Researcher: The target is the SCP2 sterol-binding domain-containing protein from Clostridia.

Target sequence: MTYEQVVAKVKAKFADADASSIEGTQAIQINLEGKNVEGIFYIEAKDGKVNVEPYDYHDNWATVTIAPTNLLKILDGKLDPAAAYAADKVVINGSADAVMRILKLAK

Starting nanobody, numbered sequentially: DVQLVESGGGVVQPGGSLRLSCVASGYTLSRLPTGWYRQAPGKEREKVAHIYRRGQTTYADSAKGRFTISRDESKNTVYLQMNSLRPEDTAAYYCRAGFMDDTDSYWGQGTLVTVSS

Backbone model:
């Protein structure tokens, strides 16, 4: 799986997401640190929608460091985010609440 | 055996600078990504800076513009240059080499940074 394929899968998880419950603009940055895939992208909740783009974010509420396989498992509902955090499978800088709010918008 | 050894910590005044070193033995640092983490008393450990295998760097918001991570392959060393230090930068600083989806990650012992008047 390539970086581009990971981002495409994440985009698909948020394509029909409803972010109307999110006040203002909230974003998290994802730093992928996988053995086969490294790279960054952001997930932005804005105007009732979620945007996933392969760029840095300047005013993000949190930064998430994670392997791509674990991110996809979380988005697919196959890995509990709290368990992953407790097992050091995810590192969060900033608002953990913002991370949970945004990731649970995935479909 | 793979070992990471940090050095360069100390006591400095606000506005000062320190350069932390993370020297690796038993493997070549360019084969693994390396990051710097810190933990202040009573706080959770946080990631401060990261350098990917290909040389791209990322920083926590708290470090951007003040800290620089770099790698010297000839010395098998990763550095964290810390400028404009503030009291909230006081922590134990650790380097980590490895991926997030691998059981083979390595931590240094830590080096203490104290920023106080």
């Amino acid at each position: 799986m390539t970086y581009e394929q990971v981002v495409a899968k994440v985009k698909a998880k948020f394509a029909d997401a409803d972010a109307s419950s999110i006040e203002g603009t909230q974003a998290i940055q994802i730093n992928l640190e996988g053995k086969n895939v490294e790279g960054i992208f952001y997930i932005e909740a804005k105007d009732g929608k979620v945007n996933v783009e392969p760029y840095d974010y300047h005013d993000n509420w949190a930064t998430v460091t994670i392997a791509p396989t674990n991110l996809l498992k979380i988005l697919d509902g196959k890995l509990d985010p709290a368990a992953a955090y407790a097992a050091d499978k995810v590192v969060i800088n900033g608002s953990a609440d913002a991370v949970m709010r945004i990731l649970k918008l995935a479909k | 055996d793979v070992q990471l050894v940090e050095s360069g910590g100390g006591v400095v005044q606000p506005g000062g600078s320190l350069r932390l070193s993370c020297v690796a033995s038993g493997y070549t640092l360019s084969r693994l990504p390396t990051g710097w983490y810190r933990q202040a008393p009573g706080k959770e450990r946080e990631k401060v800076a990261h350098i990917y295998r290909r040389g791209q760097t990322t920083y926590a918001d708290s470090a951007k513009g003040r800290f620089t991570i770099s790698r010297d392959e000839s010395k098998n060393t990763v550095y964290l240059q810390m400028n404009s230090l503030r009291p909230e930068d006081t922590a134990a600083y650790y380097c980590r080499a490895g991926f997030m989806d691998d059981t083979d990650s390595y931590w240094g012992q830590g080096t203490l940074v104290t920023v106080s008047s």

All structures and binding outcomes here are computed, with nothing measured in an assay.

Is Tyr52 to Asp with Arg53 to Leu, in the binder's CDR2, expected to keep, gain or lose binding?

Modeller: Likely to lose a great deal. Tyr52 rests against target Glu33 and Glu38 and hydrogen-bonds to the Leu32 backbone, while Arg53 forms a salt bridge with Glu38. Leucine hardly reaches that glutamate, and aspartate puts a negative charge beside it, probably exchanging attraction for repulsion.

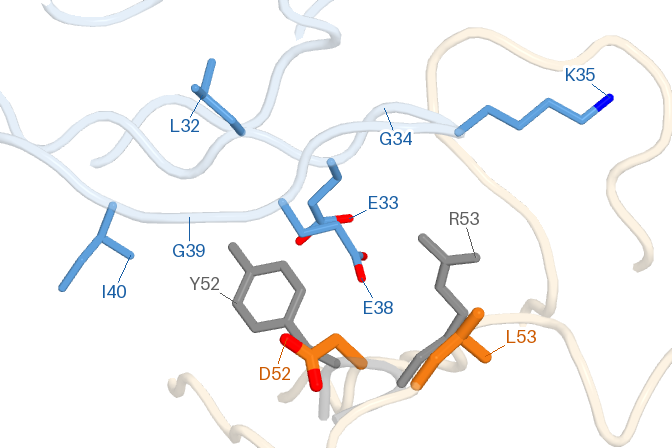
Tyr52 to Asp and Arg53 to Leu near target Glu33 and Glu38, with old side chains gray, new ones orange and target residues blue. Throughout, dashed lines are the polar contacts of just the one model drawn; some don't hold up in repeat predictions, and the text doesn't count them.

Researcher: Tell me what Phe99 to Thr with Asp101 to Tyr, in CDR3, does to affinity.

Modeller: Lowers it sharply in the prediction, leaving no reliable pose. In the starting design, Phe99 lies against the target's Gly34–Lys35 loop, while Asp101 touches Gly34 and Ala67 and hydrogen-bonds to the Lys35 backbone. Either replacement could disturb that hold.

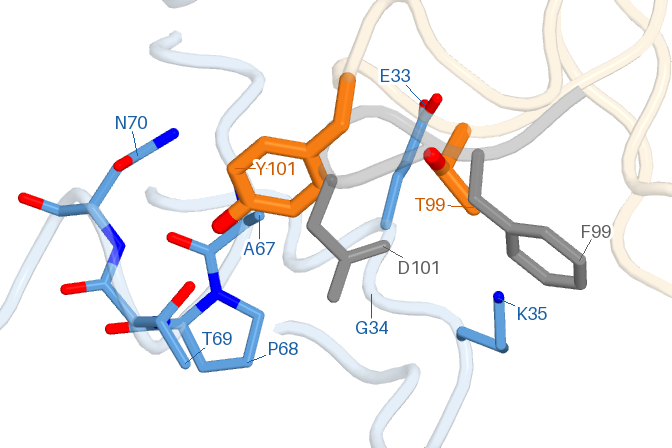
Phe99 to Thr and Asp101 to Tyr, overlaid on the earlier pose near target Gly34, Lys35 and Ala67.

Researcher: Does His50 to Gly, in CDR2, with Phe99 to Arg sacrifice binding strength?

Modeller: No, predicted strength is about preserved. His50's hydrogen bond to target Glu33 goes, but binder Tyr52 gains one to the Gly39 backbone. Arginine lies against target Gly34 and Lys35 as phenylalanine does, so a ring seems dispensable there. The starting design remains the running best.

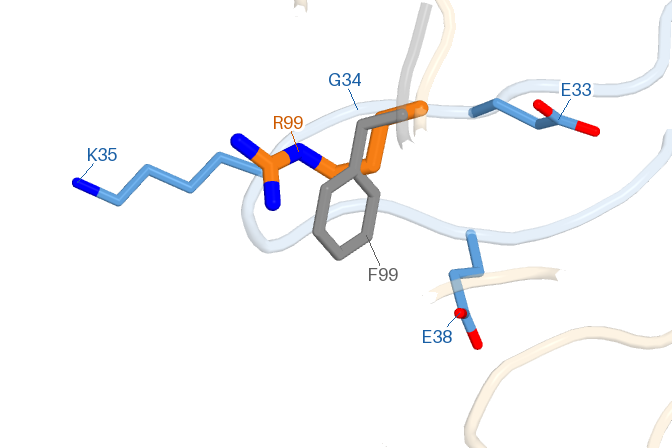
Phe99 to Arg beside target Gly34 and Lys35.

Researcher: Is Arg54 to Lys, in CDR2, with Asp101 to Tyr likely to hurt the interaction?

Modeller: Yes, it likely hurts badly, and no dependable pose emerges. Arg54 has no stable target contact and lysine keeps its charge, so suspicion falls on swapping the small, hydrogen-bonding Asp101 for a bulky ring.

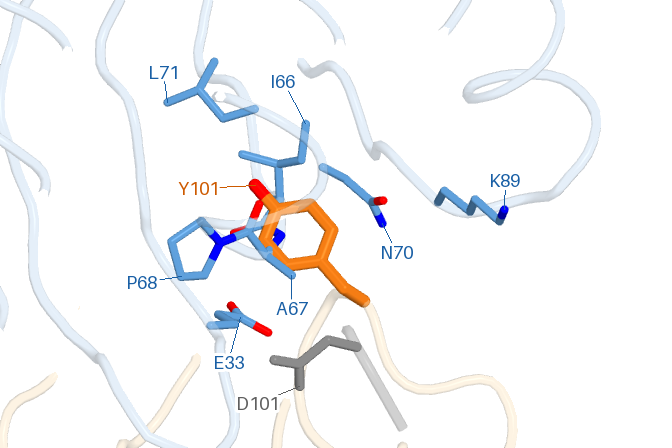
Asp101 to Tyr, overlaid on the earlier pose near target Ala67 and Asn70.

Researcher: Should Tyr52 to Glu with Phe99 to Glu keep, gain or lose binding?

Modeller: Likely to lose heavily, with the binder's placement uncertain. Two contacting rings become acids near target Glu33 and Glu38, which plausibly costs packing and adds repulsion.

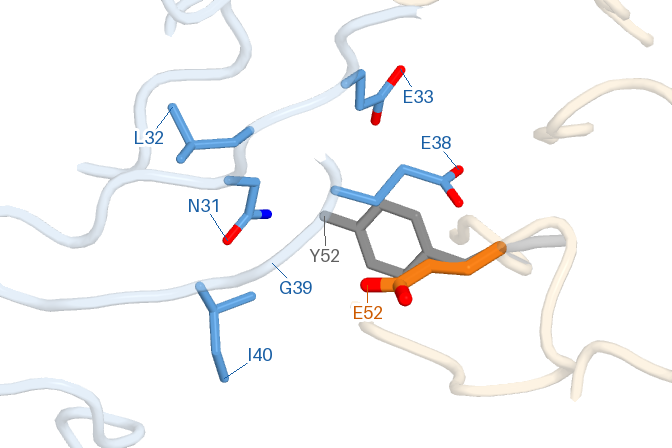
Tyr52 to Glu, overlaid on the earlier pose near target Glu33 and Glu38.

Researcher: What does Phe99 to Glu with Asp101 to Gln do to affinity?

Modeller: Lowers predicted affinity greatly, without a trustworthy pose. Glutamine is longer than aspartate and neutral, so it may not reproduce the bond to the target's Lys35 backbone, though losing the Phe99 ring could also matter.

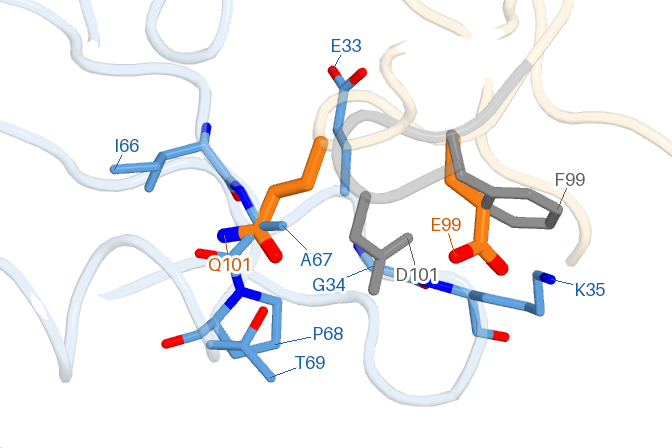
Phe99 to Glu and Asp101 to Gln, overlaid on the earlier pose near target Gly34 and Lys35.

Researcher: Does Phe99 to Leu with Asp101 to Asn sacrifice strength?

Modeller: Yes, much predicted strength is sacrificed, and the pose is unresolved. Leucine stays hydrophobic and asparagine keeps aspartate's size, so the acid's charge may count near target Lys35. The pair cannot establish that.

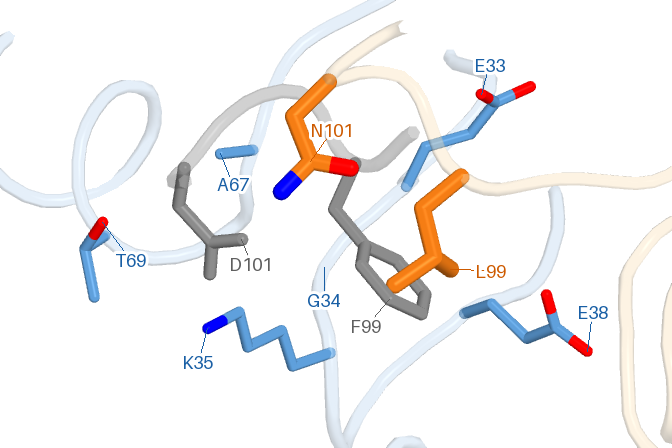
Phe99 to Leu and Asp101 to Asn near target Gly34, Lys35 and Ala67.

Researcher: Would Phe99 to Gln with Asp101 to Val hurt the interaction?

Modeller: Yes, it likely hurts severely, again with no convincing pose. Valine's side chain cannot hydrogen-bond to the target loop, and glutamine offers less nonpolar surface than phenylalanine.

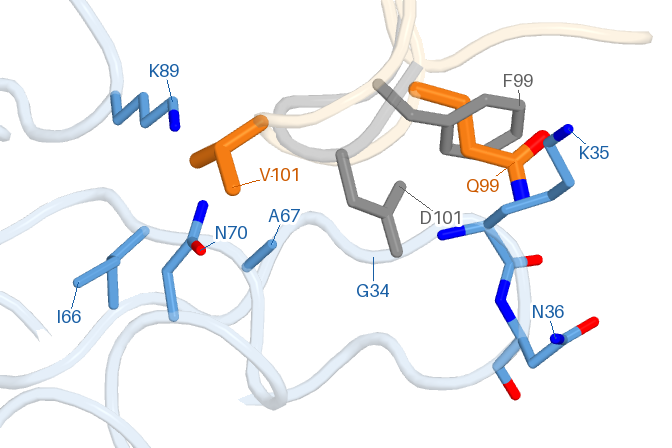
Phe99 to Gln and Asp101 to Val, overlaid on the earlier pose near target Gly34, Lys35 and Ala67.

Researcher: Is Arg54 to Tyr with Asp102 to Glu, in CDR3, expected to keep, gain or lose binding?

Modeller: Likely to gain binding, and both replacements enter the running best. Where Arg54 had no lasting contact, tyrosine lies against target Asn31, Glu33, Gly39 and Ile40. It hydrogen-bonds to the Gly39 backbone and, through its own backbone, to Glu33. Glu102 keeps aspartate's salt bridge with target Lys35, so the ring covering these strands is the likelier cause.

The pose also shifts. Binder Tyr52 moves onto target Thr65 and Val91, and framework Lys47 switches its salt bridge from target Glu33 to Asp88.

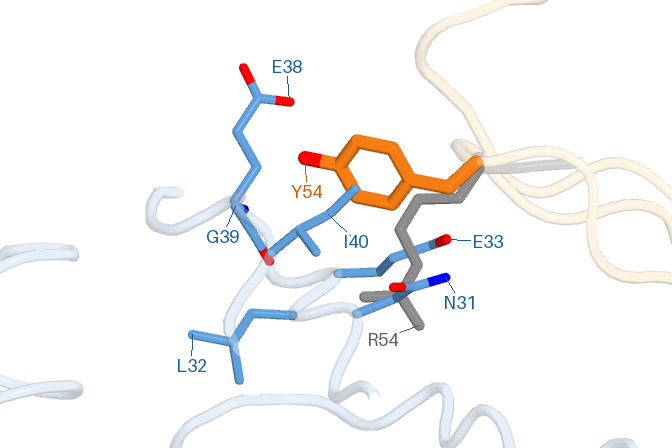
Arg54 to Tyr near target Asn31, Glu33, Gly39 and Ile40, with the old binder overlaid on the new pose.

Researcher: Tell me what Arg53 to Tyr with Met100 to His, in CDR3, does to affinity.

Modeller: Lowers it steeply in the prediction, with no credible pose. Tyrosine cannot replace Arg53's salt bridge to target Glu38, and polar histidine may fit target Thr65 and Ile66 less well than flexible methionine.

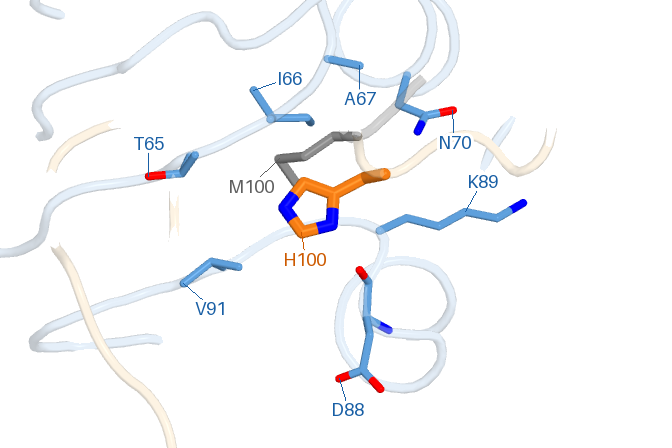
Met100 to His near target Thr65 and Ile66.

Researcher: Does Thr57 to Gly, in CDR2, with Asp101 to Glu sacrifice strength?

Modeller: Yes, a large loss is predicted. Glycine retains the backbone hydrogen bond to target Asn93. The longer glutamate bonds to target Thr69, abandoning Gly34 and the Lys35 backbone. Charge alone seems insufficient at 101, although glycine might also loosen CDR2.

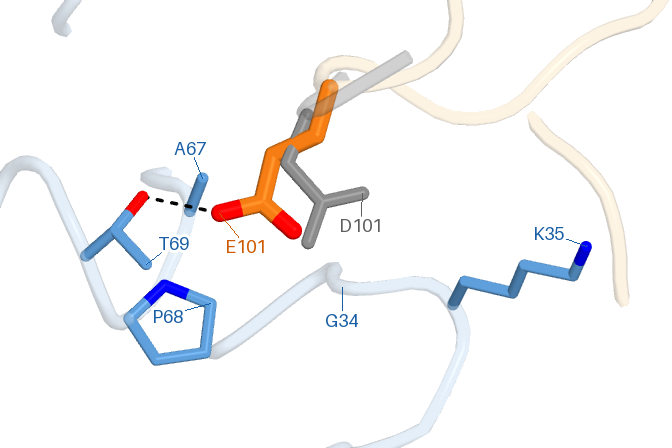
Asp101 to Glu near target Gly34, Lys35 and Thr69.

Researcher: Is Tyr52 to Trp with Phe99 to Ile likely to hurt the interaction?

Modeller: Yes, it likely hurts considerably. Isoleucine keeps phenylalanine's contacts, and tryptophan adds target Glu33 to Thr65 and Val91. However, binder Tyr54 loses Glu33, and Thr57 loses its bond to target Asn93. The larger ring may displace its neighbours, despite new hydrogen bonds from binder Gln56.

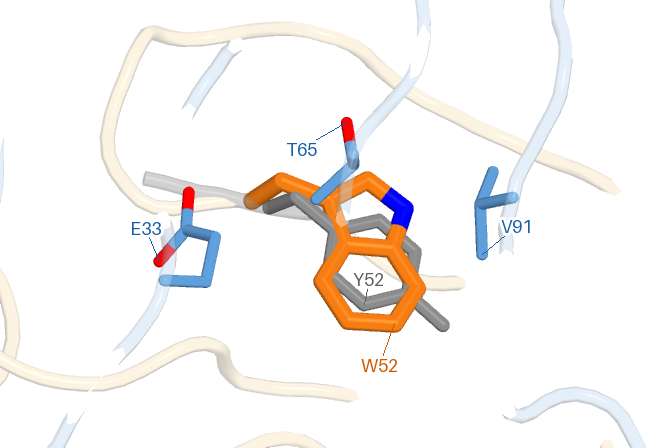
Tyr52 to Trp against target Glu33, Thr65 and Val91.

Researcher: Should Tyr52 to Ser with Phe99 to Tyr keep, gain or lose binding?

Modeller: Likely to lose substantially. Tyr99 still meets the target loop, but little Ser52 leaves target Thr65 and Val91 and only grazes Glu38. The pose shifts, binder Lys47 returns to target Glu33, and Arg53 loses its hold on that residue. The ring at 52 may help set the binder's orientation.

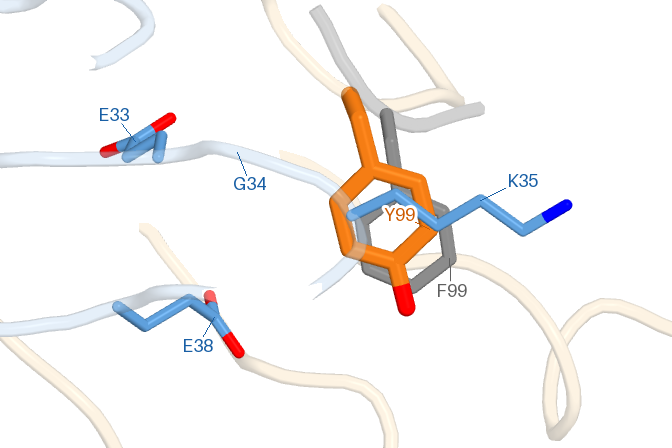
Phe99 to Tyr beside target Gly34 and Lys35.

Researcher: What does Thr34 to Val, in CDR1, with Gly98 to Tyr, in CDR3, do to affinity?

Modeller: Raises predicted affinity, and both join the running best. Neither position touches the target consistently, before or after. Binder Tyr54 even loses its backbone bond to target Glu33, and Met100 leaves Ile66. The contacts don't explain the gain; better support for the binder's loops is one possibility.

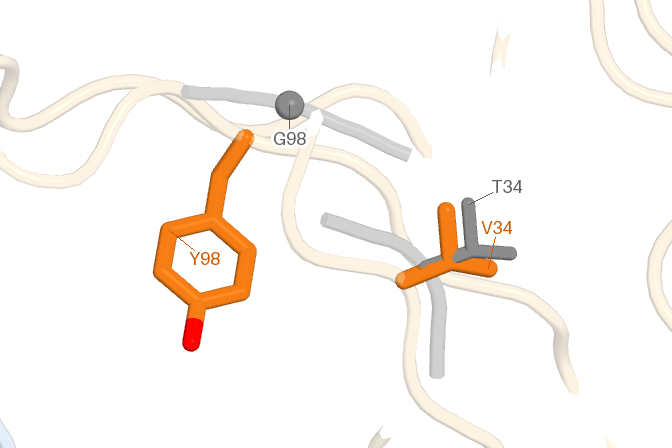
Thr34 to Val and Gly98 to Tyr, with no target residue close enough to draw.

Researcher: Does Arg31 to Lys with Pro33 to Ala, both in CDR1, sacrifice strength?

Modeller: No, predicted strength improves, and both carry into the running best. Arg31's salt bridge to target Glu38 and Pro33's faint touch on Glu33 disappear, and neither new residue makes a stable contact. Binder Tyr54 regains its backbone bond to target Glu33, so perhaps CDR2 settles better.

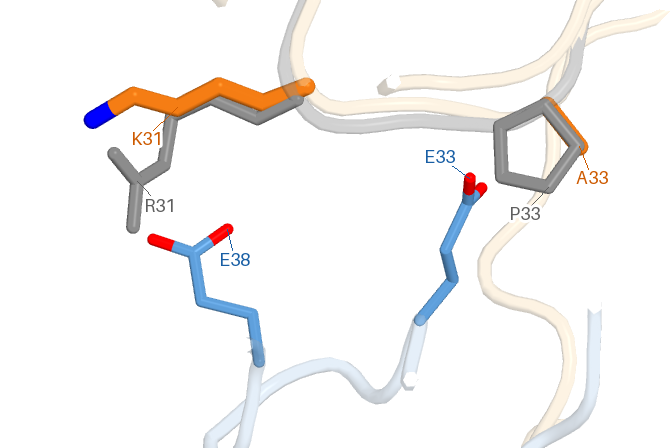
Arg31 to Lys and Pro33 to Ala near target Glu33 and Glu38.

Researcher: Would Tyr52 to Val with Asp101 to Gln hurt the interaction?

Modeller: Yes, it likely hurts greatly. Valine still reaches target Thr65 and Val91, but glutamine merely rests against Lys35, without aspartate's bond to its backbone. Binder Arg53 and Tyr54 also lose packing on target Glu38 and Gly39 respectively, and new hydrogen bonds elsewhere apparently don't compensate.

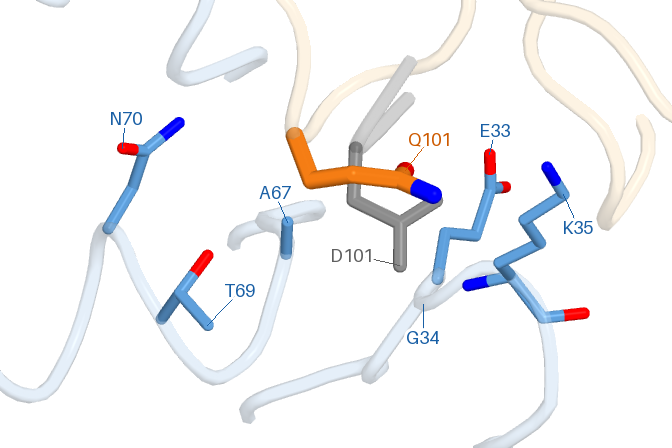
Asp101 to Gln near target Gly34 and Lys35.

Researcher: Which design is best overall, and what does this target want?

Modeller: The design from the Arg31 to Lys and Pro33 to Ala step, which also carries Val34, Tyr54, Tyr98 and Glu102. It is predicted to bind far better than the start, with a confidently modelled interface.

Final sequence: DVQLVESGGGVVQPGGSLRLSCVASGYTLSKLAVGWYRQAPGKEREKVAHIYRYGQTTYADSAKGRFTISRDESKNTVYLQMNSLRPEDTAAYYCRAYFMDETDSYWGQGTLVTVSS

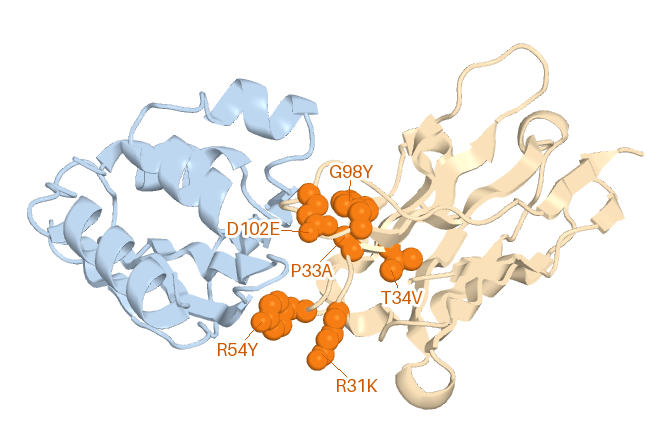
The final complex, with the target pale blue, the binder pale orange and changed side chains as orange spheres.

The predictions favor tyrosines at binder positions 52 and 54, covering the target's strands at Thr65 and Val91 and around Glu33 and Gly39. They favor positive Arg53 and Lys47 opposite target Glu38 and Asp88, with the binder's Thr57 backbone bonding to Asn93.

In CDR3, they favor methionine at 100 against target Thr65, a short aspartate at 101 for the Lys35 backbone, and an acid at 102 for that lysine's charge. Phenylalanine at 99 suits the same loop, though arginine is tolerated in one pairing.

They argue against acids or a change of size at 52, losing the charge at 53, and replacing Asp101 even conservatively. Because every step pairs two replacements, these individual preferences remain inferences.